# Reshaping a minibinder against the PanD regulatory factor

The target was the PanD regulatory factor of Enterobacterales. Its binding site combined an arginine-rich surface, an exposed hydrophobic patch, and a loop running beside a nonpolar pocket.

Target sequence: MKLTIENLPQLSAQDKIDLGKIWQDSEYQMALTAPITTEHALFVARFNGRLLAACRIKYQAKTALISDFMVREVTRRRSVGHYLLTQCLEKNPTITHWQALLKTGQINDPVAQAFLAHHHFATSLQADTYDYFCNDKA

The starting minibinder, 67 residues long: QTLEEGFEEYKKENPDLAKKYPKEFKPIFELVKEIALDQGGTVEEMKRIMDQYLKHFGPNMNAKDDF

Folding the sequences together gives this model.
């Protein structure tokens, strides 16, 4: 497999460069600089050593919050996003409540809405948040 | 041989793929070029990475409701 989804424990120098190309806007600066911990993970898609997509996942009990989900522009609409999200769900089988947090510019974006709906995420009372409830698969 | 010359050669060697993805080949090459330069910068490496990309992602290009 040349495309892998990885839960990174730390970043190499090249990983930091690649994340900068994924998270270009200043609104992603916190995602880029926040420490990686067991409760606040970094999941990435890697192709031939280079990162093409990333998101942060914050865990609390049986809930996981996905934030800062982004695919490098040159590889958008090539299933990298589908694969990243699917693998995040599969690699965290004990989670029964998934939340996805959208940036302000994505809240009314039909691409982001259709992507989340495809993965069974539904609107919540908060305009920027989507929810997906599933069974413990561990 | 430059990576750009190798890319033109790659298109001639793969005319069916070039016809199938006429607008996508250049952006894919630009990504593959970045990777190839990190890995020695040879035309052979670039072609290998192009093949891997298209084999893995080709069936899923423009998938419905994609991000």

The binder met this site with helices 3 and 4 and a C-terminal tail. Nothing was measured in a lab: structures and outcomes alike were computed. Each round altered the best design so far, and substitutions were carried forward only when predicted binding improved.

## The two helices and the tail

Round 1 tried Phe57→Tyr + Asp66→Gly. Phe57 rested against target Leu3, Phe47 and Val80, while Asp66 hydrogen-bonded to the target backbone at Arg78 and Ser79. Against the starting design, the variant lost on predicted affinity. No reliable complex emerged, but a hydroxyl in a greasy patch or the loss of the aspartate's bonds could have been responsible.

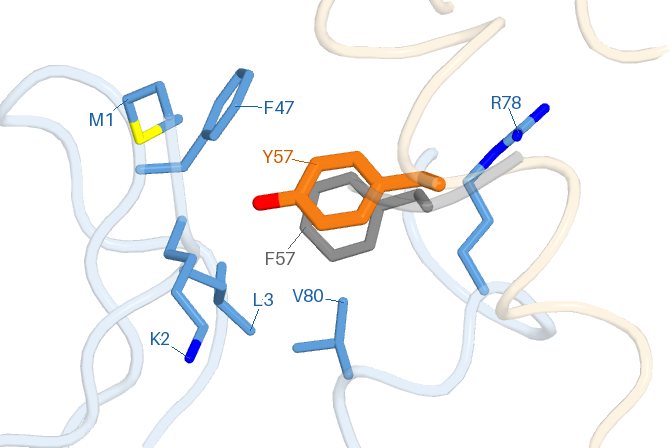
Phe57→Tyr near target Leu3, Phe47 and Val80, with the old side chain gray, the new one orange and target residues blue. Throughout, dashed lines are the polar contacts of just the one model drawn; only those that persist from model to model count as bonds in the text.

Round 2 made Ile49→Val in helix 4, where isoleucine grazed target Phe47 and Asn48. The model indicated essentially unaltered binding. Valine settled against target Phe47, suggesting that the extra carbon was dispensable.

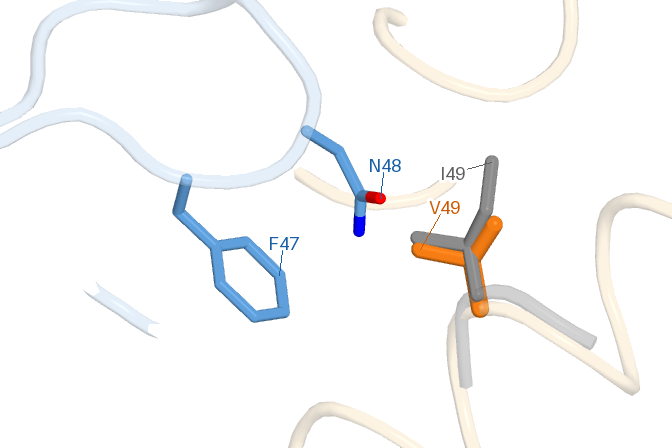
Ile49→Val beside target Phe47 and Asn48.

Round 3 combined Gln52→Phe + Asp65→Trp. Gln52 hydrogen-bonded to target Asn48, and Asp65 lay against target Ala114 and His118. Predicted binding went down. The binder could not be placed with confidence; phenylalanine cannot make glutamine's hydrogen bond, and either ring might have been too bulky.

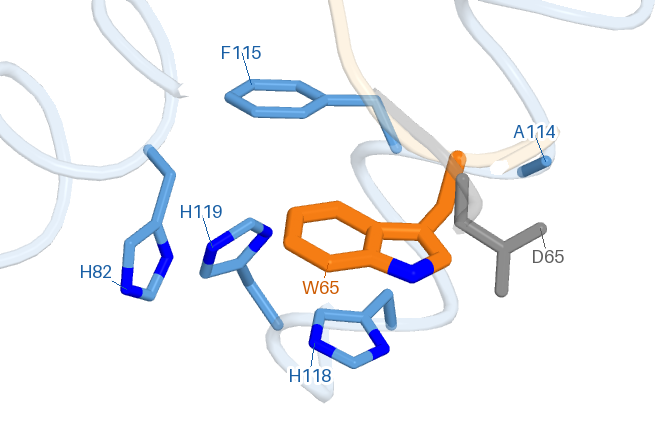
Asp65→Trp near target His82, Ala114 and His118.

Round 4 put Leu31→Pro + Glu34→Met into helix 3. Leu31 touched target Leu52 and Val74, while Glu34 formed salt bridges with target Lys21, Arg50 and Arg72. With both in place, predicted binding fell sharply. There was no dependable structure to inspect, but proline tends to disrupt helices, and methionine cannot pair with positive charges.

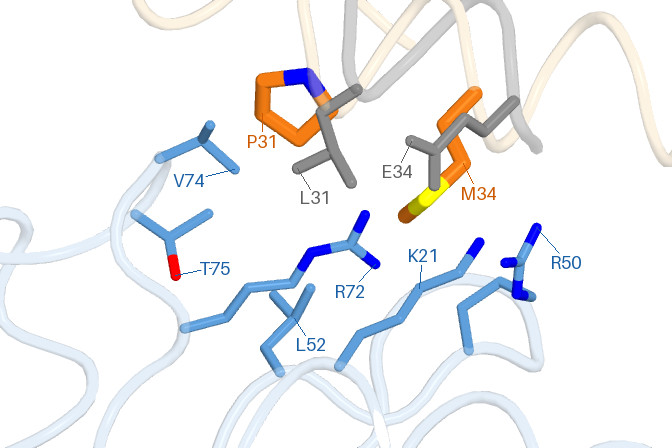
Leu31→Pro + Glu34→Met with target Lys21, Arg50, Leu52, Arg72 and Val74.

Round 5 tested Asp38→Ile + Ile49→Met. Asp38 formed a salt bridge with target Arg50, whereas Ile49 only skimmed the surface. The change decreased predicted affinity and left the binding geometry uncertain. Removing the charge pair was a plausible cause, though methionine may have contributed.

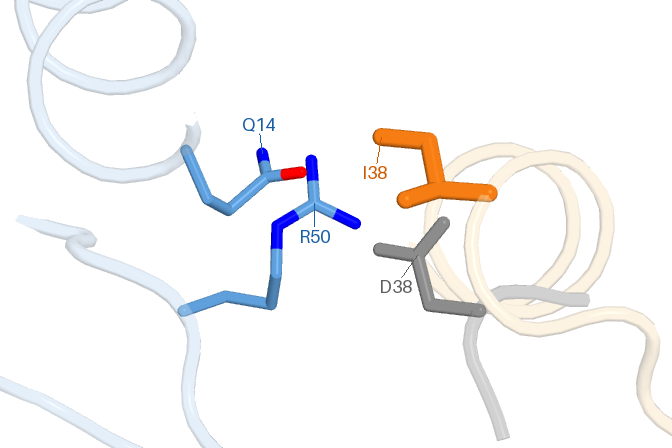
Asp38→Ile near target Gln14 and Arg50.

## The tail's pocket and the polar rim

Round 6 introduced Gln39→Arg + Asn62→Lys + Phe67→Leu. Gln39 hardly reached target Asn48, Asn62 paired its backbone with that of target Arg77, and Phe67 occupied the pocket around target Phe69, Ala112 and Phe115. Against the best design so far, the variant won on predicted affinity, and all three were kept. Arg39 hydrogen-bonded to target Asn48, Lys62 preserved the backbone pairing, and Leu67 traded target Met70 and Val71 for Val111. Arginine's longer reach may have helped, but its effect was not isolated.

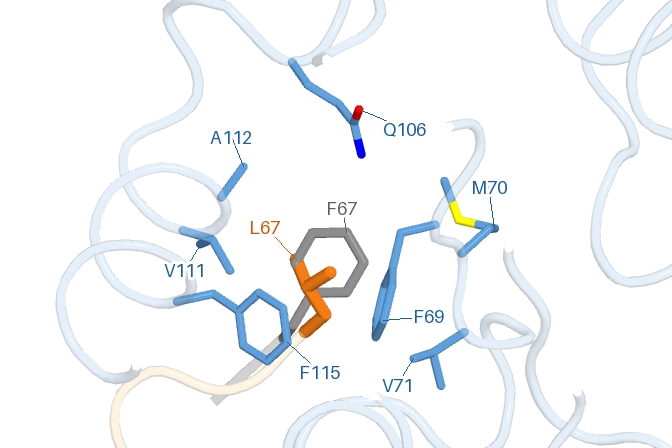
Phe67→Leu among target Phe69, Val111, Ala112 and Phe115.

Round 7 made Asp65→Asn, at the tail position lying against target Ala114 and His118. Modelled binding was about the same. Asparagine retained those contacts, so the negative charge appeared unimportant there.

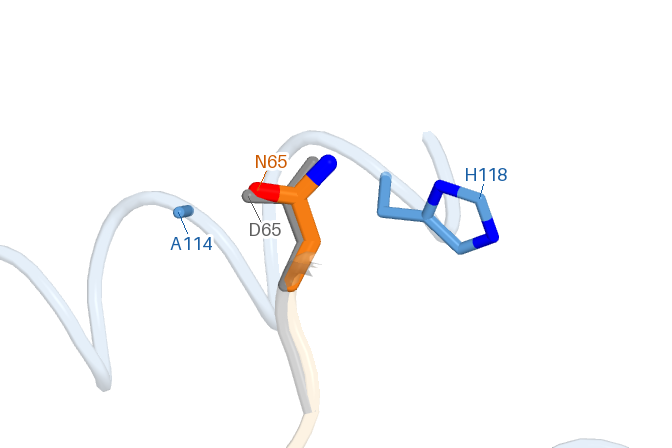
Asp65→Asn beside target Ala114 and His118.

Round 8 paired Pro27→Ala + Asp38→Ile in helix 3. Pro27 brushed target Val74, and Asp38 bridged to target Arg50. Predicted binding went down steeply, with no trustworthy placement. The missing salt bridge was again a suspect, although replacing proline might also have reshaped the helix.

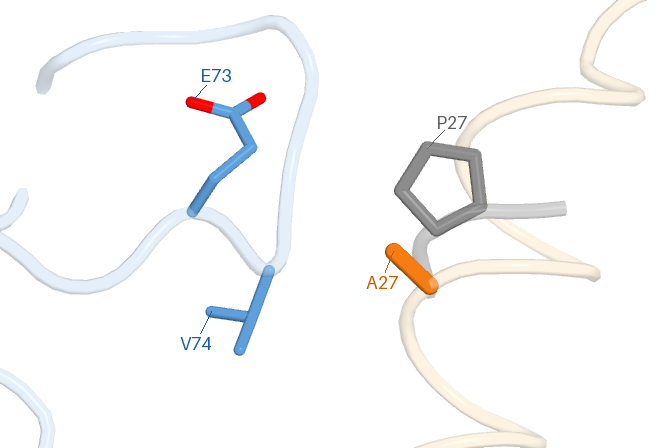
Pro27→Ala near target Glu73 and Val74.

Round 9 tried His56→Gln + Lys62→Asn, the latter restoring the original residue. His56 leaned on target Lys2 and Leu3, and Lys62 held target Arg77 backbone to backbone. With the pair in place, predicted binding rose, and both were carried forward. Gln56 added a hydrogen bond to the backbone of target Leu3, while Asn62 kept the pairing. The flexible amide's new bond could explain the gain, though binder Ala63 also gained one to target Arg77.

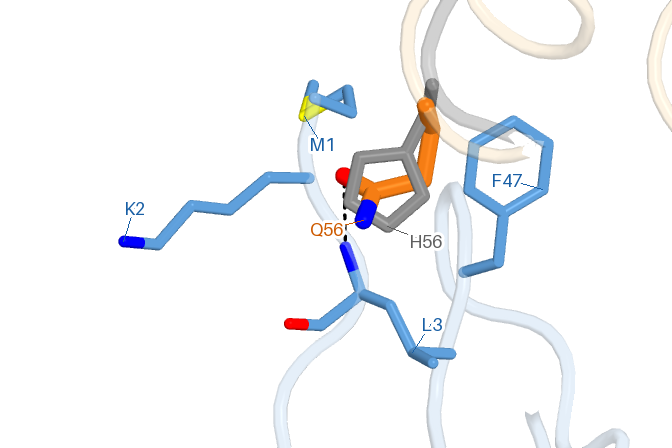
His56→Gln near target Lys2, Leu3 and Phe47.

## Around the target's arginine-rich loop

Round 10 tested Gln52→Met + Asp66→Leu. Gln52 hydrogen-bonded to target Asn48, and Asp66 to the backbone of target Arg78, Ser79 and His82. The change decreased computed affinity. Both sets of bonds vanished, and Leu66 lay against target Ala114 and Phe115 instead. Nonpolar contact apparently could not repay the lost polar anchors.

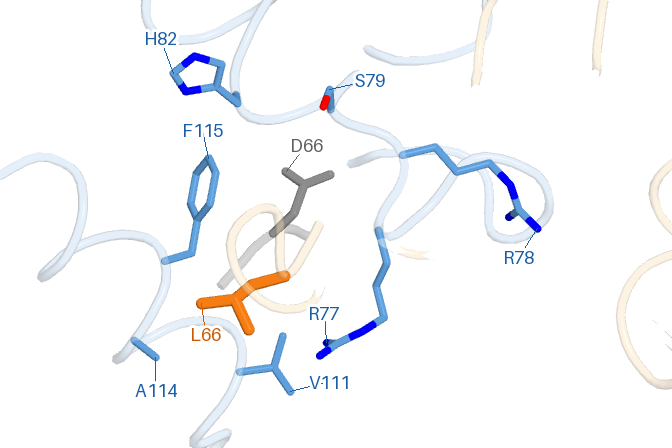
Asp66→Leu with target Arg78, Ser79, His82, Ala114 and Phe115.

Round 11 combined Arg39→Asn + Phe57→Arg. Arg39 bonded to target Asn48, while Phe57 covered target Leu3, Phe47, Arg78 and Val80. Against the best design so far, the variant lost on predicted affinity. Asn39 made no lasting contact, and Arg57 sat close to target Arg78, so both shorter reach and charge repulsion probably mattered.

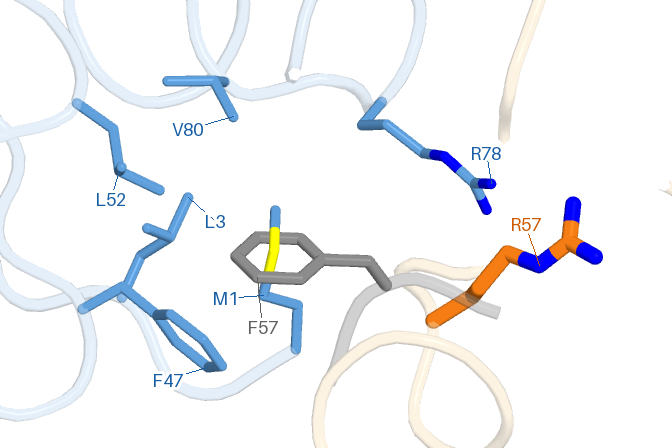
Phe57→Arg among target Leu3, Phe47, Arg78 and Val80.

Round 12 made Ile49→Val + Asp65→Tyr. Ile49 scarcely met target Asn48, and Asp65 touched target Ala114 and His118. The model indicated improved binding, and both were retained. Val49 had no stable target contact, Tyr65 rested on target His118, and binder Pro27 and Glu30 now met target Val74. Valine alone had been neutral in an earlier design, which hinted at a benefit from tyrosine's ring without proving it.

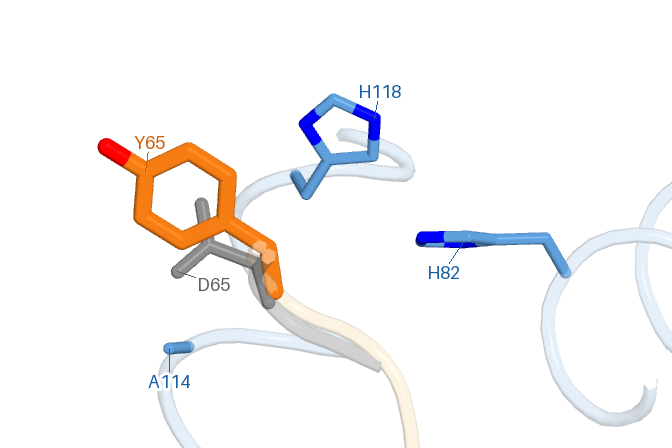
Asp65→Tyr near target His82, Ala114 and His118.

Round 13 introduced Pro27→Trp + Asp38→Gln + Asp66→Val. Pro27 touched target Val74, Asp38 paired with target Arg50, and Asp66 gripped the target loop's backbone. Expected binding went far down, and no credible complex was obtained. Losing two carboxylates against so basic a surface was a likely cost, perhaps compounded by tryptophan's bulk.

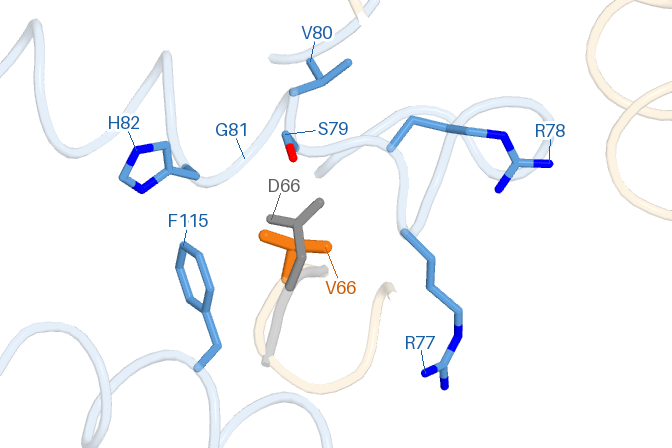
Asp66→Val beside target Arg77, Arg78, Ser79 and His82.

Round 14 tried Asn60→Gly in the tail, where asparagine touched and hydrogen-bonded to target Ser79. With glycine in place, predicted binding fell sharply. Position 60 lost its hold, and binder Pro27 and Glu30 let go of target Val74. The asparagine probably pinned the tail, whereas glycine removed that bond and added flexibility.

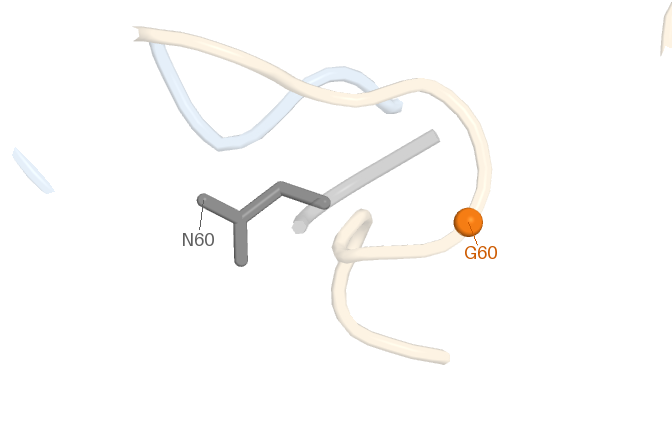
Asn60→Gly, with the old binder laid onto the new pose and no target residue near enough to draw.

## The pocket and the helix edges

Round 15 paired Glu45→Ala + Leu67→Phe. Glu45 had no regular target partner, and Leu67 sat among target Phe69, Val111, Ala112 and Phe115. The change did not appreciably alter predicted affinity. Ala45 stayed out of contact and Phe67 recovered its original neighbours, suggesting that the pocket accepted either leucine or phenylalanine.

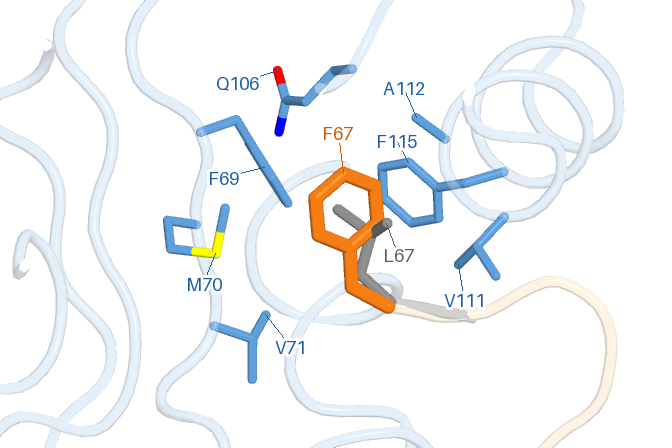
Leu67→Phe among target Phe69, Met70, Val71 and Phe115.

Round 16 tested Ile28→Ala + Arg39→Met + Leu67→Ile. Ile28 lightly touched target Val74 and Arg78, Arg39 bonded to target Asn48, and Leu67 filled the pocket. The variant lost to the best design so far on predicted affinity. Ala28 and Met39 made no persistent contact, while Ile67 gained target Val71 but lost Val111 and Ala112. Branching near the backbone may have fitted the pocket poorly, though the missing Arg39 bond was equally plausible.

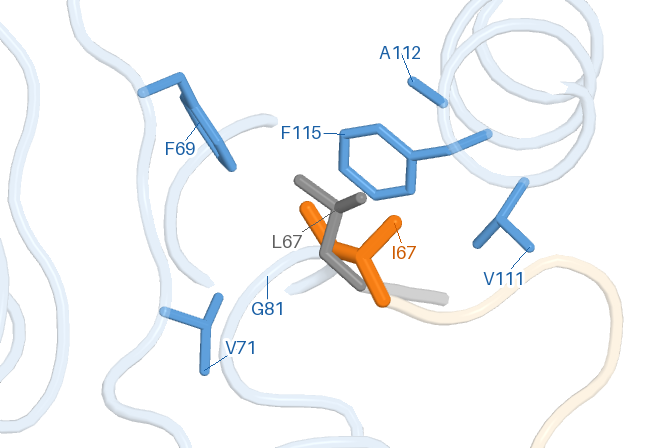
Leu67→Ile among target Phe69, Val71, Val111, Ala112 and Phe115.

Round 17 combined Gln52→Ala + Met61→Gln. Gln52 bonded to target Asn48, and Met61 lay along target Arg78. The model indicated severely impaired binding. Both contacts disappeared, as did the hydrogen bond from binder Asn60 to target Ser79, so helix 4 and the tail may have loosened together.

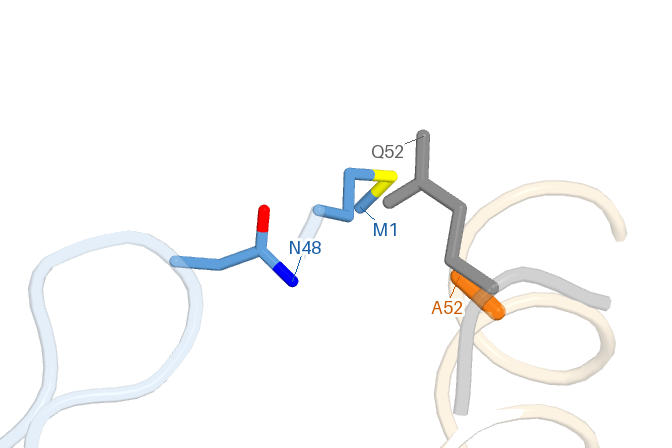
Gln52→Ala near target Met1 and Asn48.

Round 18 made Glu30→Val in helix 3, where glutamate touched target Val74. Predicted binding went up, and the substitution was kept. Val30 held the same contact, and binder Leu67 additionally reached target Val71. A small nonpolar side chain probably suited the target's valine better than a carboxylate did.

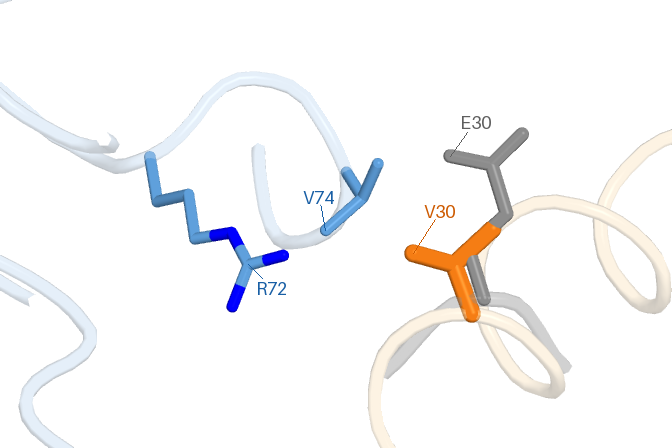
Glu30→Val beside target Arg72 and Val74.

## The whole interface

The best design overall carried Glu30→Val + Gln39→Arg + Ile49→Val + His56→Gln + Asp65→Tyr + Phe67→Leu. Its predicted binding was far better than the starting design's, and its interface was modelled with confidence.

Final sequence: QTLEEGFEEYKKENPDLAKKYPKEFKPIFVLVKEIALDRGGTVEEMKRVMDQYLKQFGPNMNAKYDL

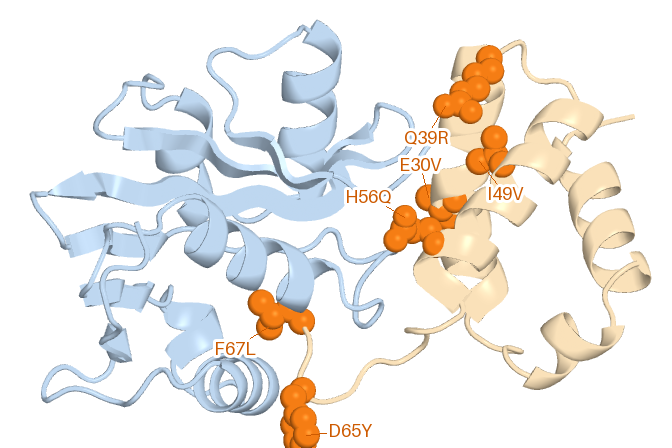
The final complex, with the target pale blue, the binder pale orange and side chains that differ from the start as orange spheres.

On binder helix 3, the predictions favored acids at 34 and 38 facing target Arg50 and its basic neighbours, alongside nonpolar residues at 30, 31 and 35. Long polar side chains suited the rim: Arg39 and Gln52 bonded to target Asn48, and Gln56 to the backbone of target Leu3. Binder Tyr53 and Phe57 covered the patch around target Phe47.

In the tail, they favored Asn60 and Asp66 as hydrogen-bonding anchors, Met61 against target Arg78, backbone pairing with target Arg77, and leucine or phenylalanine at 67. Position 65 needed no charge and accommodated tyrosine.

The clearest thing to avoid was glycine at 60. With less certainty, because those substitutions came in combinations, the predictions also disfavored proline at 31, a hydroxyl or positive charge at 57, replacing Gln52 or Arg39, and removing the acids at 34, 38 or 66.